# Shaping a minibinder against GrpE

A lone tyrosine marks one end of a largely helical site on GrpE from Pirellulaceae, a surface that mixes hydrophobic side chains with polar and charged ones. The binder is a 67-residue minibinder with two helices. Every structure here is a modeled complex, and every binding outcome is a prediction drawn from such models.

Target sequence: MNETESQPEDDVDFGDEGNAEAAIDQAHEAADAPETRDEEMIRLRGEVEAADKRVLQAQADAENFRKRLRRDSEDQLKFAALPLVGDILQVRDNLQRAIDAATSDSAAGLRDGVAMVVKQLDDTLAKYGVEPIPADGELFDPNFHEAISQMPHPEVEAGNVAHVAVGGYRMHGRVIRPAQVVVSTGAP

Starting binder: SDDDDDDDDDYERRRREARRRRRRMRRTLQKFLRRVKQFAKNPGGSDEDRELAADIIEHFEELKRLL

The two are predicted to dock like this:
């Protein structure tokens, strides 16, 4: 064992052939001999295997990145109409309020006609993935409902929705507006 | 480059589809507005019914301007 700390000059830099002026790899020590042909083959096989792994990893990384970008882009397109849907839902709220206010017998034809148009609007919204949130008679669920008040109710159990003030909606499964509800505190 | 062109084409196709869907929605809403106006012409005869019909028409006209 020798602290001749021989720093073998078996290190051959194969990348220097393009620089005739900079000169050659440094002078070699009296250390190890150059790589044998067998040692070169083992080293080159290892380099090929490592390169293959890097290629496979890069391909997997690229596929995962593309898959994520496609999903993000699809989500953006799914919800591109969200501001428009919001405006349409406000009109629907107003139309429903008008239907509810149309209590006279003389308004029955108008009420029924508007209700039919509102149904056609709902069918159109469904084509854009907009669905009503079930609320009337349901157990209150803060993921889907917003309680605006509470009141006793002779027929609705405590904790259930007694009344739906403003319908809630989800778009492609995402809640875009919770149902605004009155929650029962039970019988008076 | 060719991959970039393909991605741009797919994205633009989806955007064109989204715009076509929005135009169809506007046309459908215009049909709703015409139908509401038909009902409002004969609201039953009371001043309350006429005011109700006018409110309904105003809401649809406002939405139409926004679309």
């Amino acid at each position: 064992m020798n602290e001749t700390e021989s720093q073998p000059e078996d290190d051959v830099d194969f990348g220097d052939e393009g620089n005739a002026e900079a000169a050659i790899d440094q002078a070699h020590e009296a250390a190890d001999a150059p790589e044998t042909r067998d040692e070169e083959m083992i080293r080159l096989r290892g380099e090929v295997e490592a390169a293959d792994k890097r290629v496979l990893q890069a391909q997997a990384d690229a596929e995962n990145f593309r898959k994520r970008l496609r999903r993000d882009s699809e989500d953006q397109l799914k919800f591109a109409a969200l501001p428009l849907v919001g405006d349409i839902l406000q009109v629907r709220d107003n139309l429903q309020r008008a239907i509810d206010a149309a209590t006279s017998d003389s308004a029955a034809g108008l009420r029924d006609g508007v209700a039919m148009v509102v149904k056609q609007l709902d069918d159109t919204l469904a084509k854009y993935g907009v669905e009503p949130i079930p609320a009337d008679g349901e157990l209150f669920d803060p993921n889907f409902h917003e309680a605006i008040s509470q009141m006793p109710h002779p027929e609705v159990e405590a904790g259930n929705v007694a009344h739906v003030a403003v319908g809630g909606y989800r778009m492609h499964g995402r809640v875009i507006r919770p149902a605004q509800v009155v929650v029962s505190t039970g019988a008076p | 480059s060719d991959d970039d062109d393909d991605d741009d084409d797919d994205y633009e196709r989806r955007r064109r589809e989204a715009r076509r869907r929005r135009r169809r929605m506007r046309r459908t809403l215009q049909k709703f507005l015409r139908r509401v106006k038909q009902f409002a012409k004969n609201p039953g005869g009371s001043d309350e019914d006429r005011e109700l019909a006018a409110d309904i028409i105003e809401h649809f006209e406002e939405l139409k301007r926004l679309l």

Residues numbered up to 67 belong to the binder, and all higher numbers to the target. Each design makes one substitution in the incumbent, the best binder so far.

## 1. L66R

Does L66R raise, lower or preserve predicted binding? It lowers it sharply. L66, at the end of helix 2, rests against target D87. Arginine might seem a natural partner for that acid, but no reliable complex emerges. The position probably needs leucine's nonpolar packing more than a complementary charge.

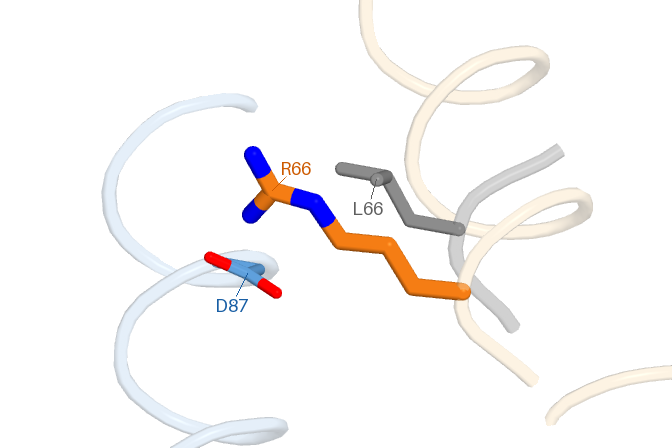
L66R laid onto the earlier pose near D87, with the old side chain gray, the new one orange and target residues blue. Dashes in these pictures mark polar contacts in a single prediction; only those that persist from model to model count as bonds in the text.

## 2. L29K

Is the L29K variant predicted to bind more tightly or more loosely than the incumbent? More loosely. L29, in helix 1, lies against target I88, and with lysine the model finds no dependable placement. Bringing a charge to this hydrophobic contact is the likely cost.

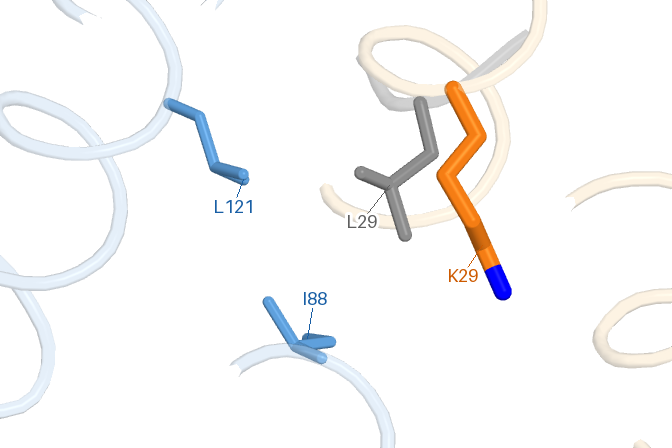
L29K laid onto the earlier pose, with target I88 and L121.

## 3. L63Y

Would dropping L63Y mean missing a better binder? No, predicted binding declines steeply. L63, in helix 2, fits against target I88 and V91, whereas the tyrosine variant has no convincing pose. A large ring tipped with a hydroxyl may be too much for this aliphatic patch.

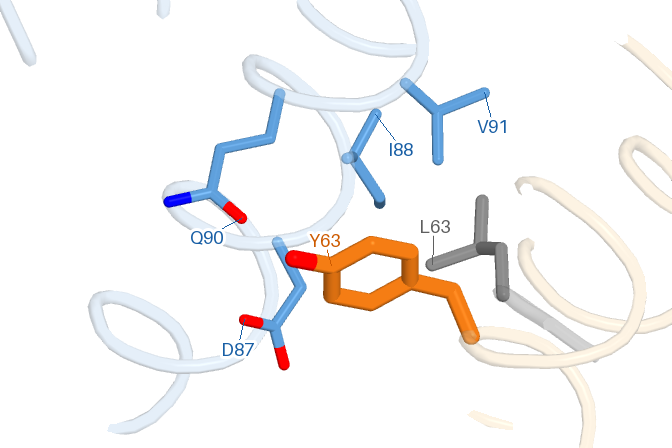
L63Y laid onto the earlier pose, with target D87, I88, Q90 and V91.

## 4. A18Q

Indicate whether A18Q raises, lowers or preserves predicted binding. It raises it, and this design becomes the incumbent. A18, in helix 1, makes no lasting contact, while glutamine reaches target Y128, which plausibly explains the gain. Elsewhere, binder R21 now lies against the like-charged K127, and target S106 packs with F39 instead of D49.

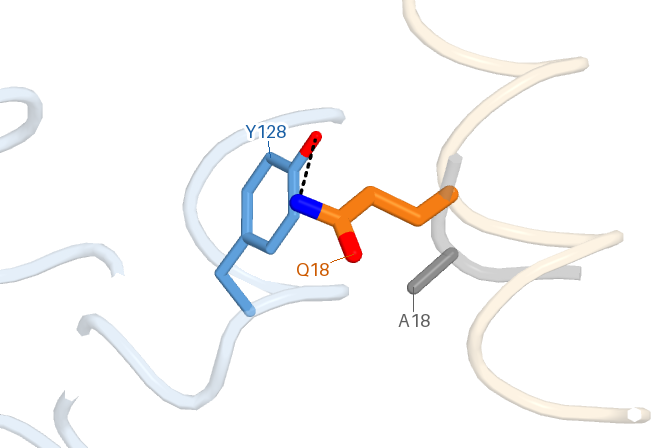
A18Q beside target Y128, with the old binder laid onto the new pose.

## 5. L63Y with Q18 in place

Does L63Y give tighter or looser predicted binding in this new background? Far looser. In the incumbent, L63 touches target I88 and L121, and tyrosine again leaves the binder without a trustworthy placement. The repeat suggests a problem local to position 63, which Q18 cannot offset.

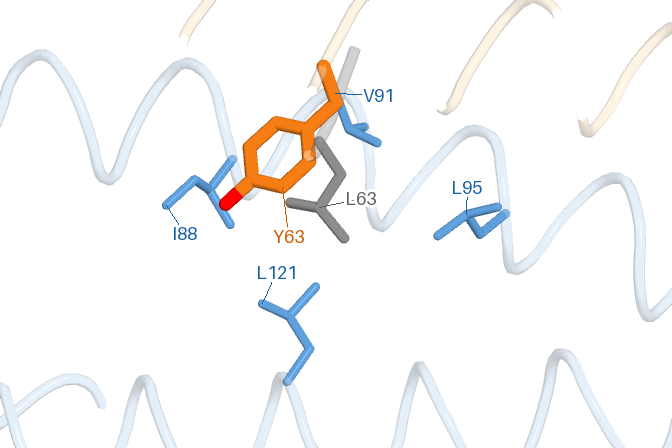
L63Y laid onto the earlier pose, with target I88, V91, L95 and L121.

## 6. L63I

Would setting L63I aside lose a better binder? No, binding is predicted to decline. Isoleucine meets target V91 in place of leucine's partners, I88 and L121. Binder H59 also picks up V91, while binder T28 loses its hydrogen bond and packing with Q120. Since isoleucine matches leucine in size but branches nearer the backbone, shape seems to matter here as well as hydrophobicity.

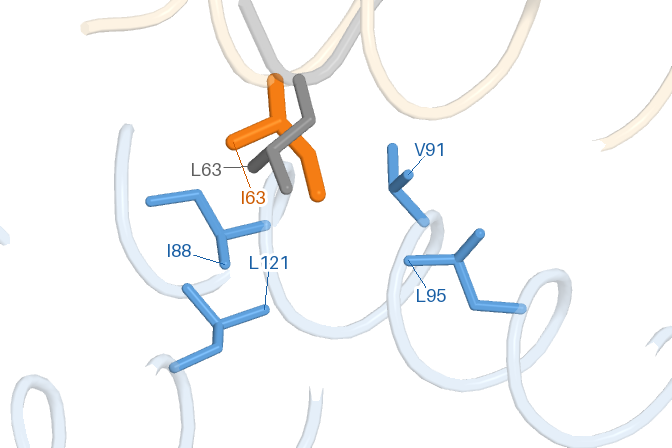
L63I with target I88, V91, L95 and L121.

## 7. D49E

Does D49E raise, lower or preserve modeled binding? It lowers it greatly. D49, early in helix 2, hydrogen-bonds to target S104 and S106. Glutamate keeps the charge and adds just one methylene, yet yields no reliable complex. The serines appear to require an acceptor at aspartate's shorter reach.

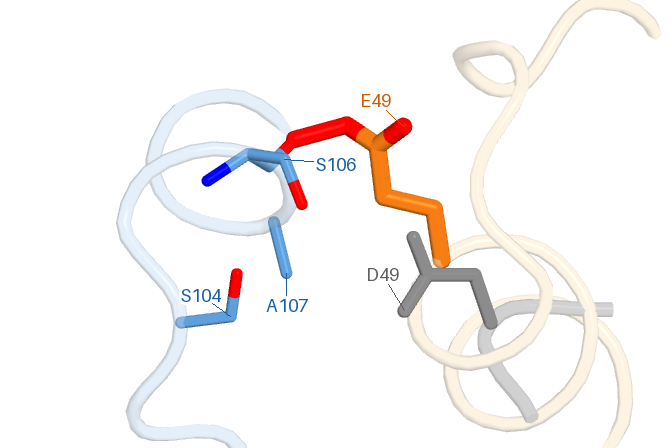
D49E with target S104, S106 and A107.

## 8. L66F

Is L66F expected to bind more tightly or more loosely than the incumbent? More loosely. L66 now packs against target L84, D87 and I88. Phenylalanine keeps the first two but trades I88 for V91. With arginine also disfavored, the position seems to suit a compact aliphatic side chain better than a larger one.

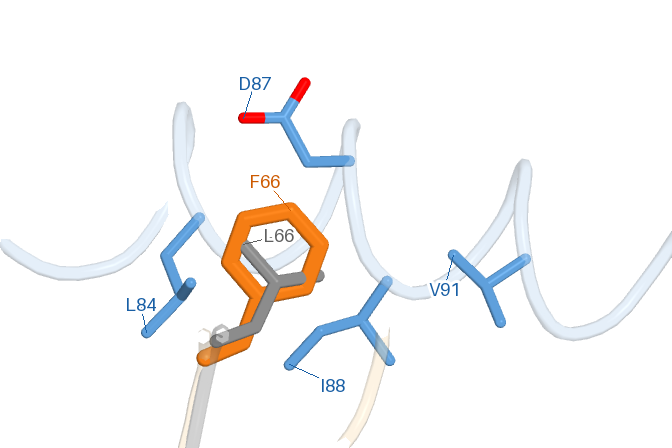
L66F with target L84, D87, I88 and V91.

## 9. L29P

Would leaving out L29P mean overlooking an improvement? No, predicted binding falls. L29 only grazes target V117 in the incumbent, and proline makes no stable contact. Binder R21 gains Y128 and eases away from K127's charge, but M25 loses Q120 and F39 loses S106. Proline probably distorts helix 1. Together with the lysine result, this suggests a need for a nonpolar, helix-friendly residue.

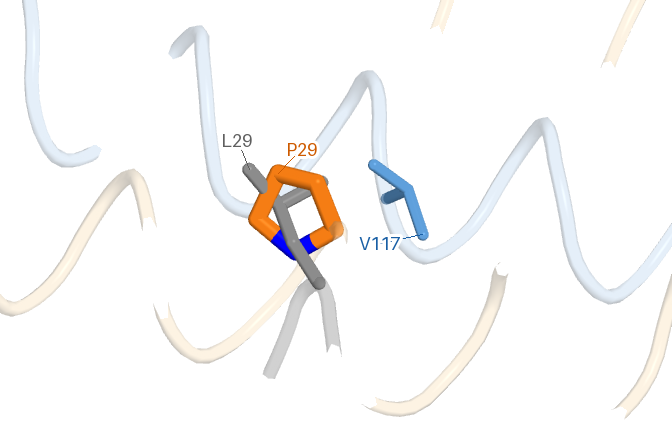
L29P with target V117.

## 10. L52A

Indicate whether L52A raises, lowers or preserves predicted binding. It lowers it. L52, in helix 2, nestles among target A98, A102 and L110, while alanine merely brushes the last two. The M25–Q120 and F39–S106 contacts and the T28–Q120 hydrogen bond also disappear. Small target alanines likely leave room that the binder needs to fill.

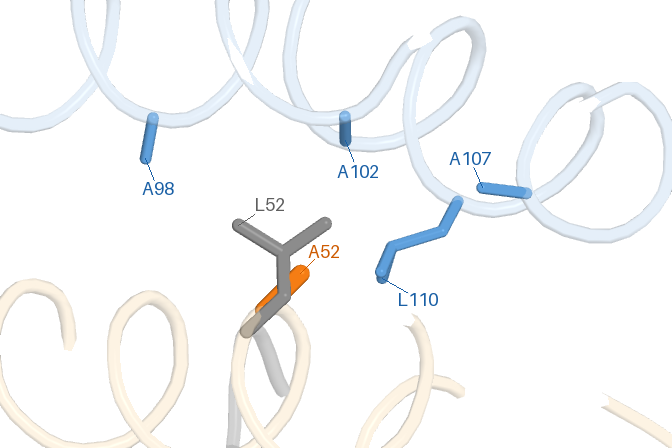
L52A with target A98, A102, A107 and L110.

## 11. D49H

Does the model have D49H binding more tightly or more loosely than the incumbent? More loosely. The bonds to target S104 and S106 vanish and the binder adopts another pose, with histidine hydrogen-bonding to the backbone of L77 and lying against A80 and A81. Aspartate's serine bonds may be what holds the original arrangement in register.

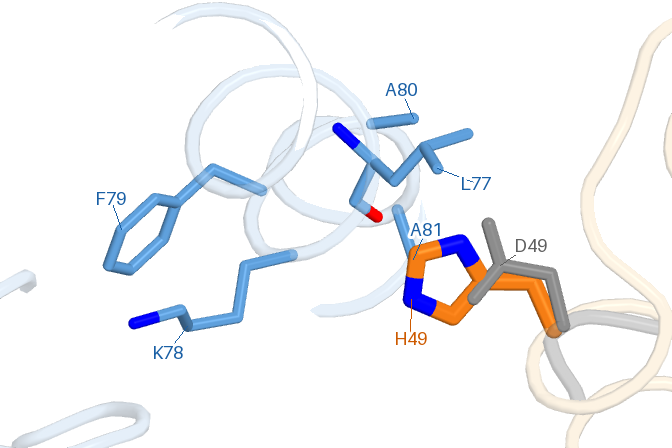
D49H with target L77, K78, F79, A80 and A81, the old binder laid onto the new pose.

## 12. E62Y

Would dropping E62Y mean missing a better binder? No, it is predicted to bind about the same, so the incumbent stays. Glutamate and tyrosine both touch target V91 from helix 2, although the variant loses binder T28's hydrogen bond and packing with Q120. Position 62 apparently accepts quite different chemistry without rewarding the ring.

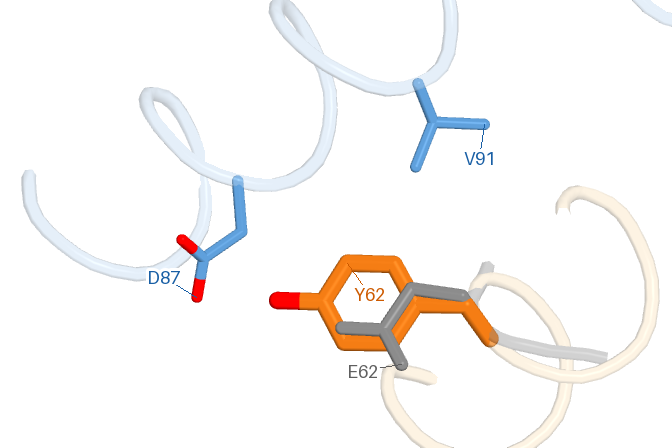
E62Y with target D87 and V91.

## 13. F60K

Does F60K raise, lower or preserve computed binding? It lowers it drastically. F60, in helix 2, sits against target L95, V114 and V117, and the lysine variant cannot be placed with confidence. It presumably gives up a broad nonpolar contact and puts a charge where nothing can compensate for it.

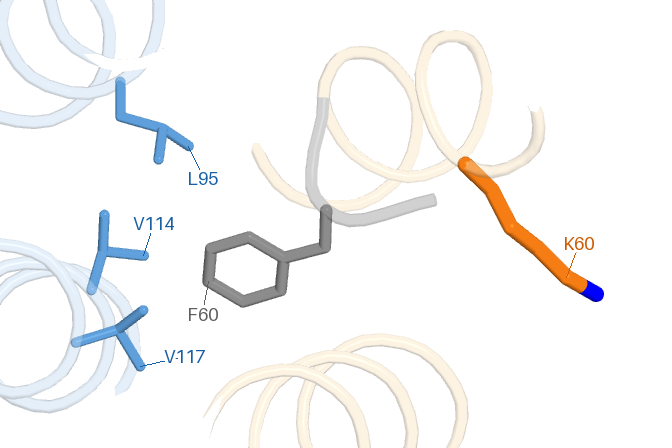
F60K laid onto the earlier pose, with target L95, V114 and V117.

## 14. L67N

Is predicted binding tighter or looser with L67N? Much looser. L67, the binder's last residue, only skims target I88, yet asparagine leaves no credible pose. So light a contact does not explain so large a loss, though leucine may help shield the neighboring hydrophobic interface.

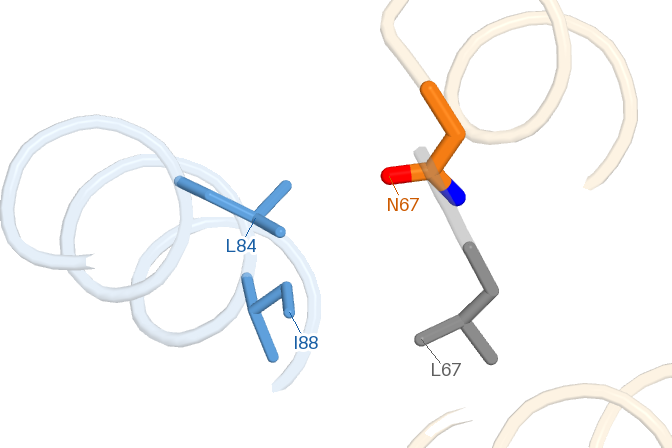
L67N laid onto the earlier pose, with target L84 and I88.

## 15. S46P

Would discarding S46P cost a better binder? Yes, it is predicted to bind better and becomes the incumbent, retaining Q18. S46, in the loop between the helices, has no persistent target contact, and proline just brushes target S106. That touch hardly accounts for the gain. Proline may instead stiffen the turn leading to D49.

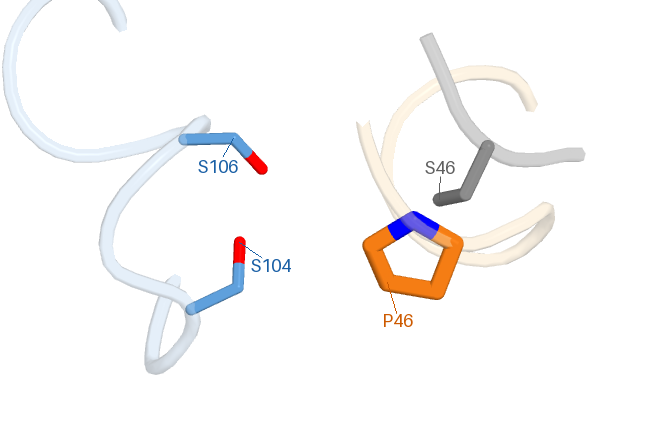
S46P with target S104 and S106.

## 16. M25L

Indicate whether M25L raises, lowers or preserves predicted binding. It raises it, and L25 joins Q18 and P46 in the incumbent. Both methionine and leucine pack against target Q120 and L121 from helix 1, but Q18 now gains a hydrogen bond to the backbone of K127. The less flexible leucine may seat the helix more precisely.

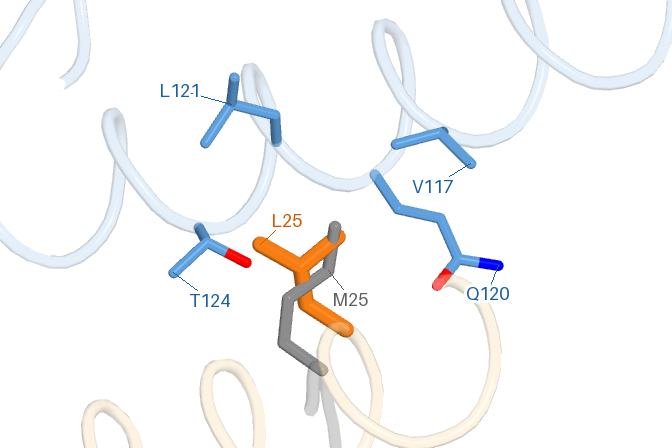
M25L with target V117, Q120, L121 and T124.

## 17. D49M

Should D49M bind more tightly or more loosely than the incumbent, according to the model? Far more loosely. Methionine cannot reproduce the hydrogen bonds to target S104 and S106, and it ends up against A81 in a different pose. Acidic, aromatic and hydrophobic replacements all fall short, which points to aspartate's particular combination of length and bonding.

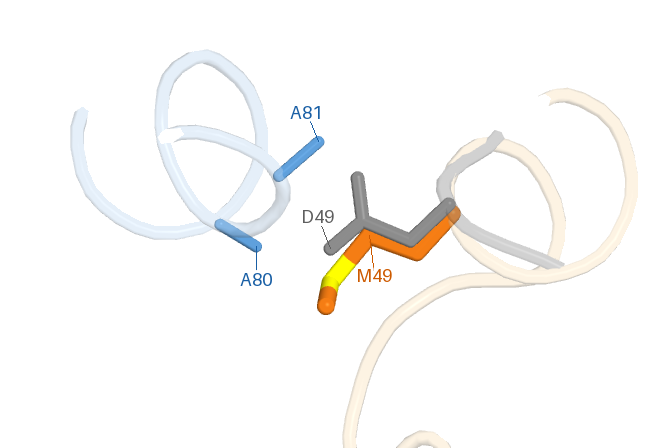
D49M with target A80 and A81, the old binder laid onto the new pose.

## 18. R21L

Would omitting R21L mean passing over a better binder? No, predicted binding is about the same, and the incumbent keeps R21. Leucine preserves helix 1's packing on target T124 and K127 and removes the like-charge pairing with K127, but loses a backbone hydrogen bond with T124. Binder E17 gains contact with K127, and R24 with Q120. These changes may roughly cancel.

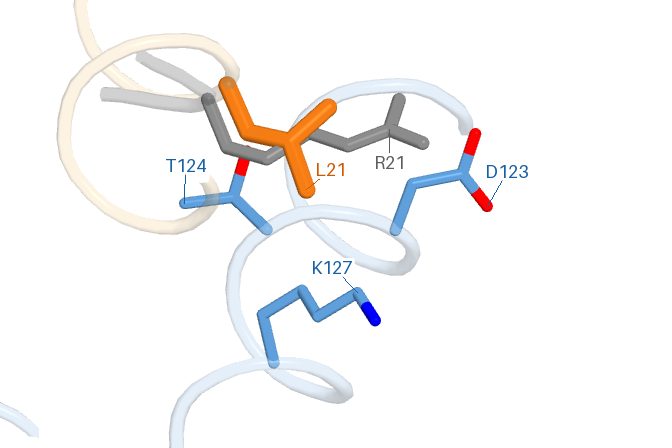
R21L with target D123, T124 and K127.

## What this target wants from a binder

The best binder is design 16, which carries A18Q, M25L and S46P. Its modeled interface is confident, and it is predicted to bind far better than the start.

Final binder: SDDDDDDDDDYERRRREQRRRRRRLRRTLQKFLRRVKQFAKNPGGPDEDRELAADIIEHFEELKRLL

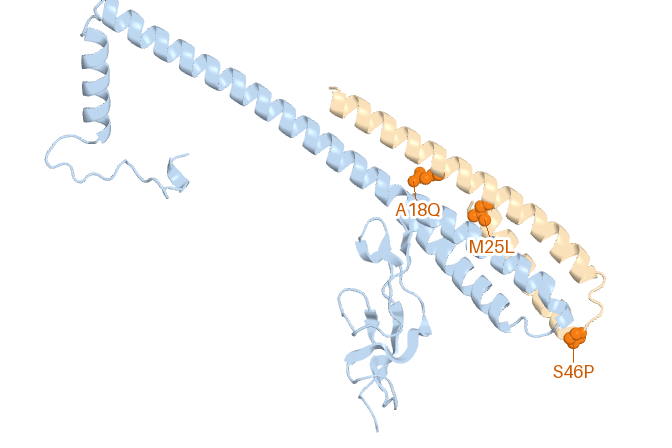
The final complex, with the target pale blue, the binder pale orange and the side chains that differ from the start as orange spheres.

The predictions favor a closely fitted hydrophobic face on helix 2: L52 against target A98, A102 and L110; F60 against L95, V114 and V117; L63 against I88 and L121; and L66 against L84, D87 and I88. They also favor leucine at 29 and 67, despite its light contacts there, and at 25, beside Q120 and L121.

Polar contacts flank this core. The models prefer aspartate at 49 for target S104 and S106, with proline in the preceding loop, and glutamine at 18 for Y128 and the K127 backbone. Positions 21 and 62 each tolerate the one alternative tried. Binder D4 and D7 form salt bridges with target R70, though no substitution tests their value.

The changes to avoid, by these predictions, are charged or polar groups in the hydrophobic face, rings at 63 or 66, isoleucine at 63, a smaller side chain at 52, proline within helix 1, and replacement of D49, even by glutamate.